# Fitting a minibinder to D-sedoheptulose 7-phosphate isomerase

The starting design was an 87-residue minibinder that laid its third helix and the preceding loop against bacterial D-sedoheptulose 7-phosphate isomerase. All structures and binding effects described here were model predictions, and experiments might show something different.

Target sequence: MNTDAMKSEFTKQLADSVAVKQKLAKECGATMAEIAAVLVSAFRTGKRVYWCGNGGSFTDCHHIVGELVGRYGYDRAPLPSFVLAAGVASLTAIANDYGYEQIFSREAEACIQKGDVLVGLSTSGNSKNVCAALEVARKKGATTIGWAGEKKARIDEVCDLVLHVPSAHTPRIQECHIAVGHVVCDIIERTLFPKA

Starting design: SEEGLTPDEKRQIELLDELAELLEEMRADLKAGRPVSEEKIERAEEIIAELNSYPVLDTDEARQRRVKVILARFEFGAQVEENERQQ

The two are predicted to dock like this:
């Protein structure tokens, strides 16, 4: 591939990303607002918000938690938010002893309490370890939220709310997930810690 | 709409509506300085257990009702904690 063809790929793929974000804004506004409202209420009432996902979605979970525990736009008190399987020792022990499908659900069983929230990120909506954790959280009386792509999937069976980004292309879906994550963090921060 | 729903799906909608109302009543009792009746607590727990026995109903109406229940549960929990701090 020559550099002109490479330039064209950037132009095309960035345009595709813009188009998916525009569809997201048009089609998913109510659901995104409801997700934000649930997260605001959870933090306001002293509950913890947990996140899980694989690969790029795992890094998205850490990115979002960094914004909540650290800060997003300005100095304020930290918020109690966590990524499941963030500890590498327990991740490898659980994967070795119970299987990779259990790496999030076993920690969810140990840590999530009634009234907490679990947000599971799965671009396919069918990641077995994410769905297993959502199922455990739901049985424990936590609120379950899924972030996925356009297709109905297993995640819809185990979540109270699911964001369906209107794309089947994983990079476009993940681009939207982190964009939504930033907006959610902004809303949470401004709602719980308003500036005069 | 309810006309296209199975009996189990109609039951889920009814339970969600009952649970939201019950949680609002329980919160109002606490805010007024009244104890929450054990009968209301038991009924709320029964509703939650029954709802968990069904597949999640994937309609806009059911989702909106679930959100209403979720928010009401947070508000009730917050009122319990507030009352305990003032004890």
């Amino acid at each position: 591939m020559n550099t002109d063809a490479m330039k064209s790929e950037f132009t095309k793929q960035l345009a595709d990303s813009v188009a998916v974000k525009q569809k997201l804004a048009k089609e998913c506004g109510a659901t995104m607002a409801e997700i934000a409202a649930v997260l605001v209420s959870a933090f306001r009432t002293g509950k913890r918000v947990y996140w899980c996902g694989n690969g790029g979605s795992f890094t998205d979970c850490h990115h979002i938690v960094g914004e909540l525990v650290g800060r997003y736009g300005y100095d304020r008190a930290p918020l109690p938010s966590f990524v499941l399987a963030a500890g590498v020792a327990s991740l490898t022990a659980i994967a070795n002893d119970y299987g990779y499908e259990q790496i999030f659900s076993r920690e969810a069983e140990a840590c999530i309490q009634k009234g907490d929230v679990l947000v599971g990120l799965s671009t396919s909506g069918n990641s077995k370890n994410v769905c297993a954790a959502l199922e455990v959280a739901r049985k424990k009386g936590a609120t379950t939220i899924g972030w996925a792509g356009e297709k109905k999937a297993r995640i819809d069976e185990v979540c109270d709310l699911v964001l369906h980004v209107p794309s089947a292309h994983t990079p476009r879906i993940q681009e939207c997930h982190i964009a939504v994550g930033h907006v959610v963090c902004d809303i949470i921060e401004r709602t719980l810690f308003p500036k005069a | 709409s309810e006309e296209g729903l199975t009996p189990d799906e109609k039951r889920q909608i009814e339970l969600l509506d009952e649970l939201a109302e019950l949680l609002e009543e329980m919160r109002a009792d606490l805010k007024a300085g009244r104890p929450v009746s054990e009968e209301k607590i038991e009924r709320a727990e029964e509703i939650i257990a029954e709802l968990n026995s069904y597949p999640v109903l994937d309609t806009d109406e059911a989702r909106q009702r679930r959100v209403k229940v979720i928010l009401a549960r947070f508000e009730f929990g917050a009122q319990v904690e507030e009352n305990e701090r003032q004890q």

Along the binder's helix 3, V67 rested on target E34 and L161, I70 on target V38, T143 and D160, L71 on target A37 and V38, and F74 on target S41, A42, T45 and K47. Binder R63 formed a salt bridge with target E34, while binder R66 hydrogen-bonded to the backbone of target D160. In the binder's loop, V56 lay against target E157 and D58 paired with target K152.

## Mutant 1: D58->Q + A78->L

The pair D58->Q + A78->L was predicted to bind better than the start and became the working design. Binder D58 had made its salt bridge while sitting near the like charge of target D156. Neutral glutamine gave up the bridge, packed against D156 and hydrogen-bonded to the target backbone at D156 and C159. Nearby, binder Y54 gained a backbone hydrogen bond to target R138, and binder V56 gained one to target E157 along with packing on V158.

Binder position 78 only grazed target T45 before and after. A better-seated loop was therefore the likelier explanation, although neither swap was tested alone.

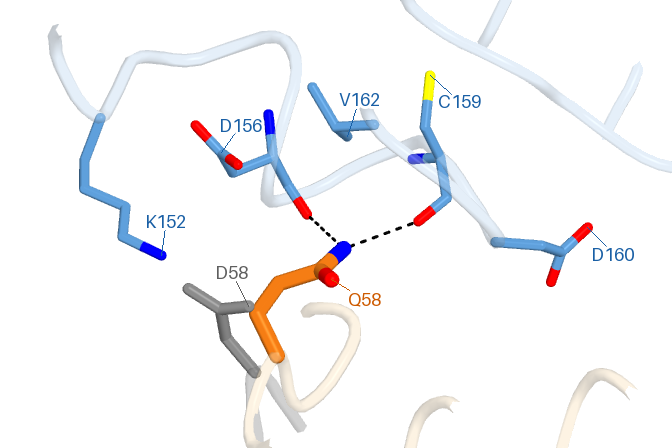
D58->Q near target K152, D156 and C159, with the old side chain gray, the new one orange and target residues blue. The close-ups each come from a single predicted structure, whose polar contacts are dashed; a bond that most other predictions lack is treated as absent in the text.

## Mutant 2: L51->Q + R66->V

With L51->Q + R66->V, predicted binding was far worse, and the working design stood. On binder helix 2, position 51 lost its backbone hydrogen bond to target R138. Binder V66 still touched target D160, but its hydrocarbon side chain could not replace arginine's hydrogen bond. The loop also lost its bonds to target E157 and C159, suggesting that the disturbance had spread.

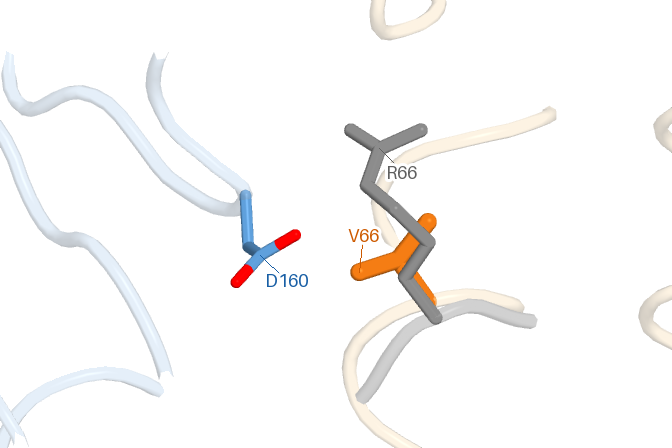
R66->V beside target D160.

## Mutant 3: Q58->M + R66->I

Q58->M + R66->I was predicted to bind far worse and was dropped. The mutant could not be placed reliably, so its contacts were unknown. Both swaps put hydrophobic side chains where polar ones had bonded to the target backbone at D156, C159 and D160, a plausible source of the loss.

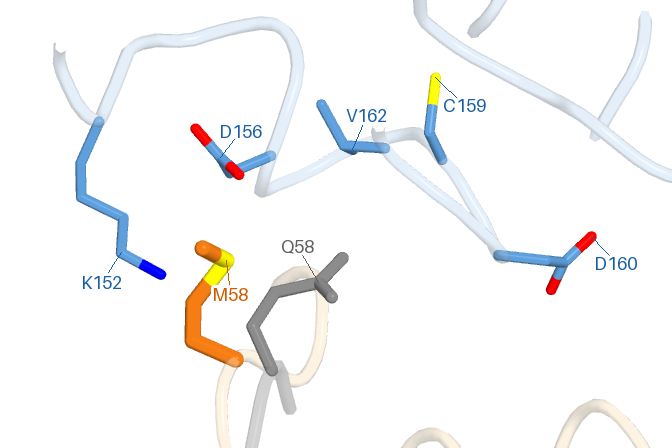
Q58->M laid onto the working design's pose, near target D156, C159 and D160.

## Mutant 4: Y54->F + L71->V

The prediction for Y54->F + L71->V was far worse binding. Binder L71 had packed against target V38, whereas the shorter valine found no steady partner. Binder F54 kept the bond to target R138, which used the backbone and needed no tyrosine hydroxyl. The contacts pointed toward lost reach at 71, without clearing the other swap.

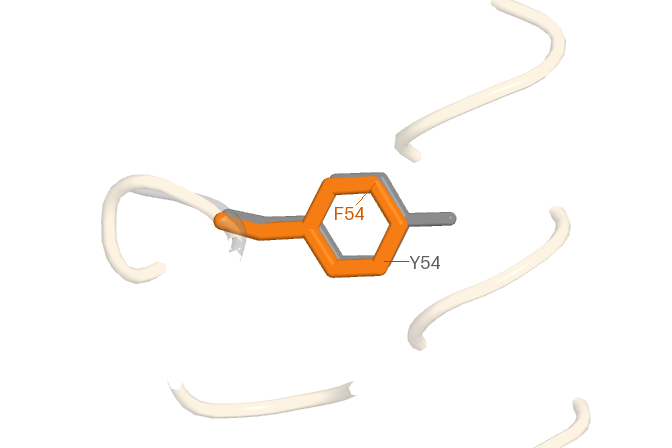
Y54->F, with no target residue close enough to be drawn.

## Mutant 5: V36->I + V56->T

V36->I + V56->T left predicted binding about the same and was not carried forward. Binder loop position 36 had no steady target contact in either form. Binder T56 kept the backbone-to-backbone bond with target E157 and added hydrogen bonds to target R138 and the E157 backbone, but lost packing on target V158 and C159. Threonine resembles valine with a hydroxyl replacing one methyl, and its polar gains may have offset the lost packing.

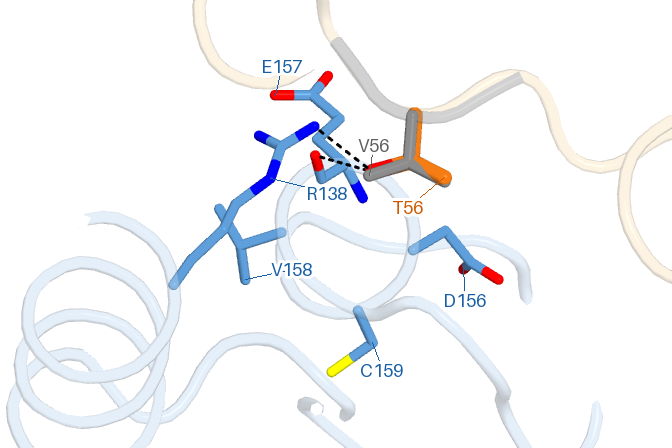
V56->T among target R138, E157, V158 and C159.

## Mutant 6: V56->N + F74->Y

Far worse binding was predicted for V56->N + F74->Y, and no dependable pose emerged. Asparagine put an amide where binder V56 had packed on target E157, V158 and C159. Tyrosine added a hydroxyl to a ring already surrounded by target S41, A42, T45 and K47. Either polar group might have been hard to accommodate.

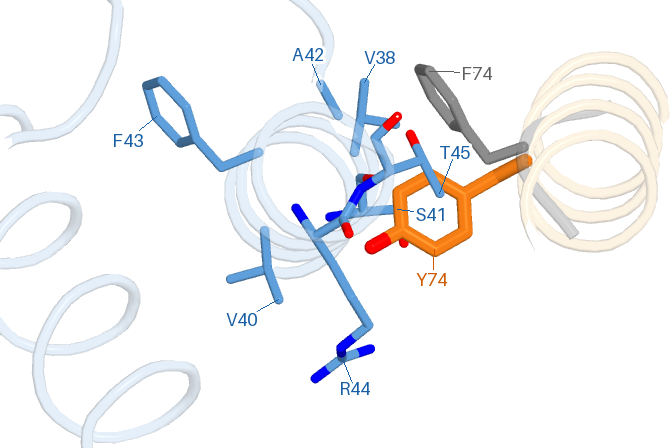
F74->Y laid onto the working design's pose, near target S41, A42 and T45.

## Mutant 7: Y54->F + F74->I

The mutant carrying Y54->F + F74->I was also predicted to bind far worse. Binder I74 retained target S41 and T45 but lost A42 and K47, perhaps because its side chain, branched close to the backbone, covered less surface. Binder F54 again kept its backbone bond. Since both mutants containing Y54->F fared badly, however, that swap might have carried a cost the contacts did not reveal.

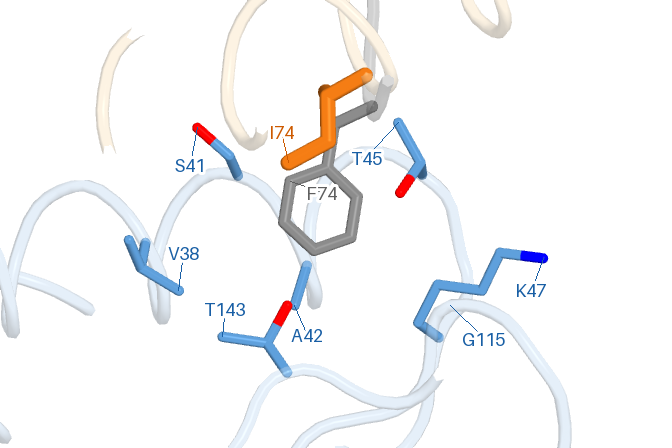
F74->I facing target S41, A42, T45 and K47.

## Mutant 8: V56->L + F74->L

V56->L + F74->L was predicted to bind better, and both swaps joined the working design. Binder L56 gave up its backbone bond and packing with target E157, but reached target R138 while keeping V158 and C159. Binder L74 held on to target S41, T45 and K47 and exchanged A42 for G115.

Elsewhere, binder Y54 lost its bond to target R138, and binder R63 and R66 lost packing on target L161 and D160, respectively. A better hydrophobic fit at one or both leucines apparently outweighed these losses, a reminder that hydrogen bonds alone are a poor guide to an interface.

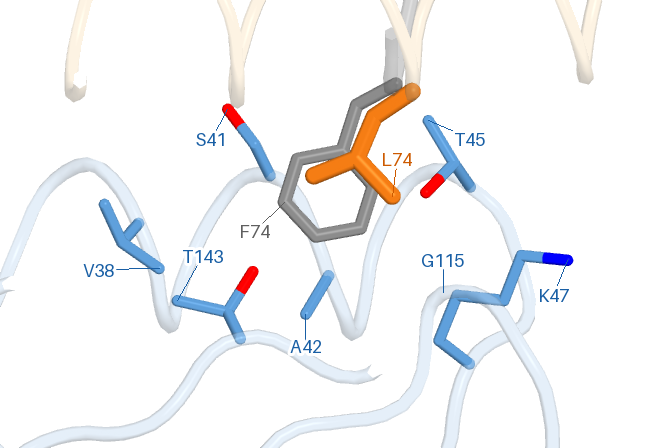
F74->L facing target S41, T45, K47 and G115.

## Mutant 9: R63->S + R66->H

Against the updated working design, R63->S + R66->H was predicted to bind far worse. The binder's arginines had supplied the salt bridge to target E34 and the bond to the backbone of target D160. Serine and histidine probably lacked the reach and charge to replace them, though there was no trustworthy pose to confirm this.

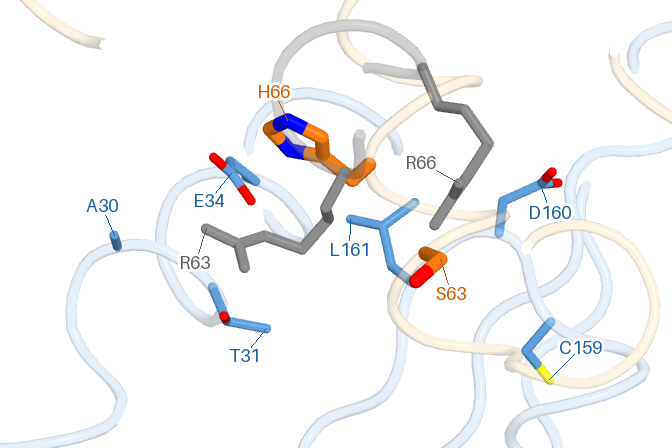
R63->S + R66->H laid onto the working design's pose, near target E34 and D160.

## Mutant 10: L56->Q + E75->F

L56->Q + E75->F made predicted binding far worse and left the binder's placement uncertain. In the working design, L56 packed on target R138, V158 and C159, and E75 on helix 3 formed a salt bridge with target R44. Phenylalanine could not preserve that charge pair, and glutamine may have packed less well than leucine.

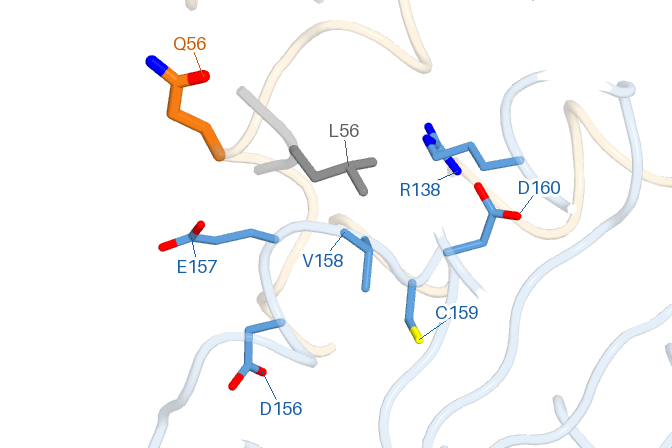
L56->Q laid onto the working design's pose, near target R138, V158 and C159.

## Mutant 11: R63->F + I70->V

For R63->F + I70->V, binding was predicted to be far worse, with no reliable arrangement of the complex. The first swap removed the positive charge facing target E34. The second trimmed a carbon from the side chain lying on target V38, T143 and D160. Either change could have loosened helix 3 from the target.

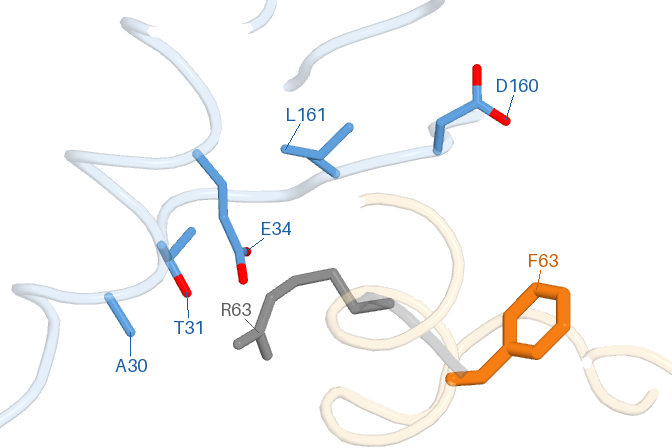
R63->F laid onto the working design's pose, near target E34 and L161.

## Mutant 12: N52->Q + L71->F

N52->Q + L71->F was predicted to bind worse and was set aside. Binder F71 spread from target V38 onto A37 and S41, Q52 on binder helix 2 brushed target K139 as well as R138, and binder R63 regained target L161. These added contacts did not explain the decline.

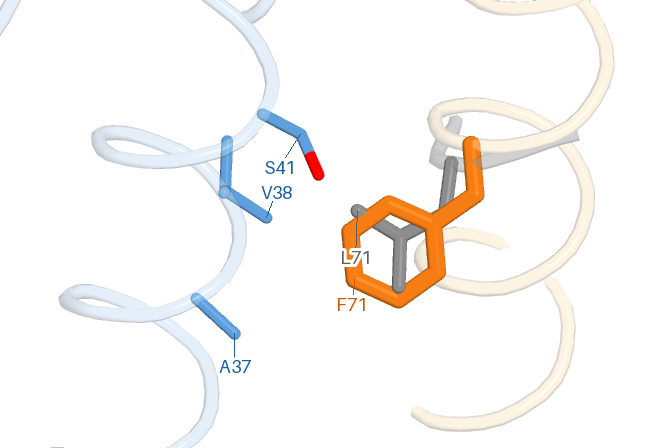
L71->F against target A37, V38 and S41.

## Mutant 13: Q64->M + E81->F

The swaps Q64->M + E81->F gave far worse predicted binding, and the mutant had no well-defined pose. On binder helix 3, Q64 had only skimmed target E34, and E81 target T45 and K47. Such light contacts offered little explanation, though hydrophobic side chains may have suited these edge positions poorly.

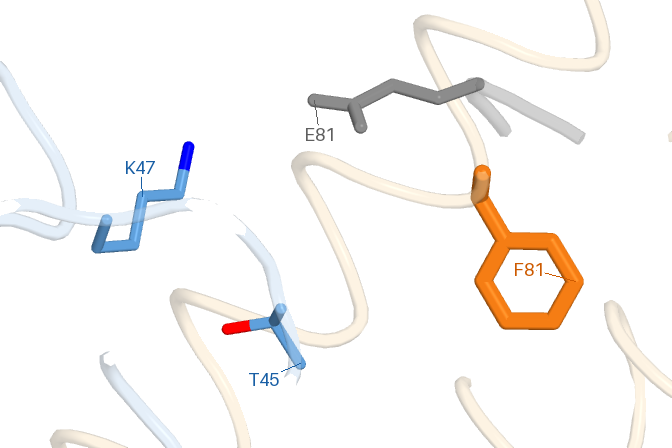
E81->F laid onto the working design's pose, near target T45 and K47.

## Mutant 14: R63->N + Q64->Y

R63->N + Q64->Y was likewise predicted to bind far worse and could not be positioned with confidence. Short, neutral asparagine could not form the salt bridge to target E34, and tyrosine added bulk next door. Every replacement of binder R63 had fared badly, consistent with a need for its charge, although each came with a second swap.

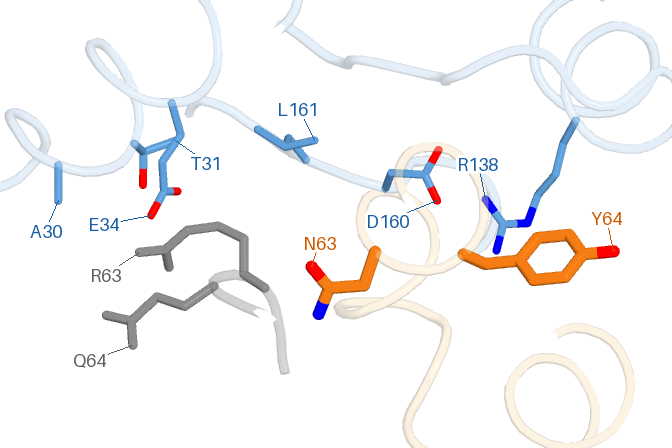
R63->N + Q64->Y laid onto the working design's pose, near target A30, T31 and E34.

## Mutant 15: L74->F + L78->T

With L74->F + L78->T, the binder was predicted to bind far worse. Restored F74 recovered target A42 but lost K47 and G115, and T78 merely brushed target T45, where leucine had packed. Binder Q58 regained packing on target D156, but binder E75 lost its bridge to target R44 and binder R63 its packing on target E34. Phenylalanine had served in earlier working designs, so the loss might have reflected threonine or the combination.

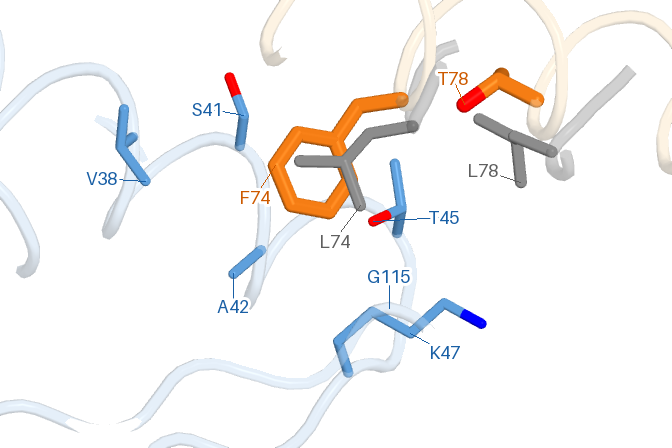
L74->F + L78->T near target A42, T45, K47 and G115.

## Mutant 16: I70->M + E75->Q

I70->M + E75->Q was predicted to bind far worse and yielded no credible pose. Flexible methionine may have fitted target V38, T143 and D160 less snugly than isoleucine, while glutamine removed the charge that had paired with target R44.

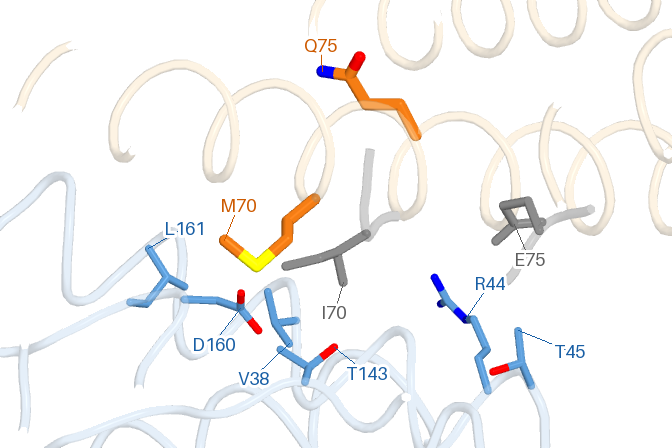
I70->M + E75->Q laid onto the working design's pose, near target V38, R44, T143 and D160.

## What the target wanted

The best design overall was mutant 8, carrying V56->L + D58->Q + F74->L + A78->L. It was predicted to bind far better than the start, with a confidently modelled interface.

Final design: SEEGLTPDEKRQIELLDELAELLEEMRADLKAGRPVSEEKIERAEEIIAELNSYPLLQTDEARQRRVKVILARLEFGLQVEENERQQ

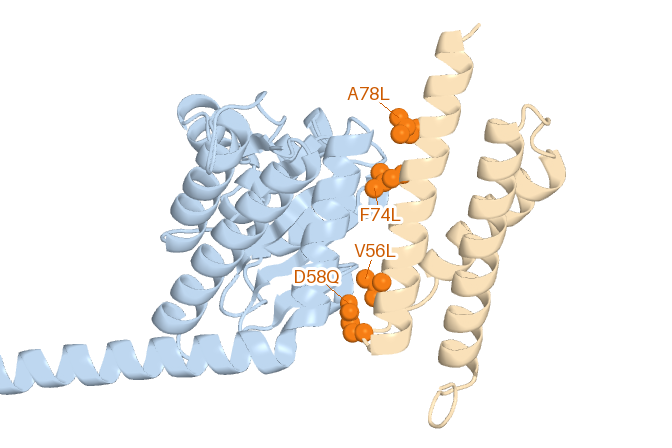
The final complex, with the target pale blue, the binder pale orange and side chains that differ from the start as orange spheres.

The predictions favored an aliphatic stripe along binder helix 3: V67 on target E34 and L161, I70 and L71 around target V38, and L74 and L78 around target T45. Long polar side chains flanked it, with binder R63 and E75 pairing with target E34 and R44, and binder R66 bonding to the backbone of target D160. In the binder's loop, they favored leucine at 56 against target R138, V158 and C159, and a neutral hydrogen-bonding glutamine at 58 beside acidic target D156.

They disfavored mutants that removed the flanking charges, shortened binder I70 or L71, or introduced aromatic rings along helix 3. Because swaps always came in pairs, these preferences were firmer for the combinations than for any single position.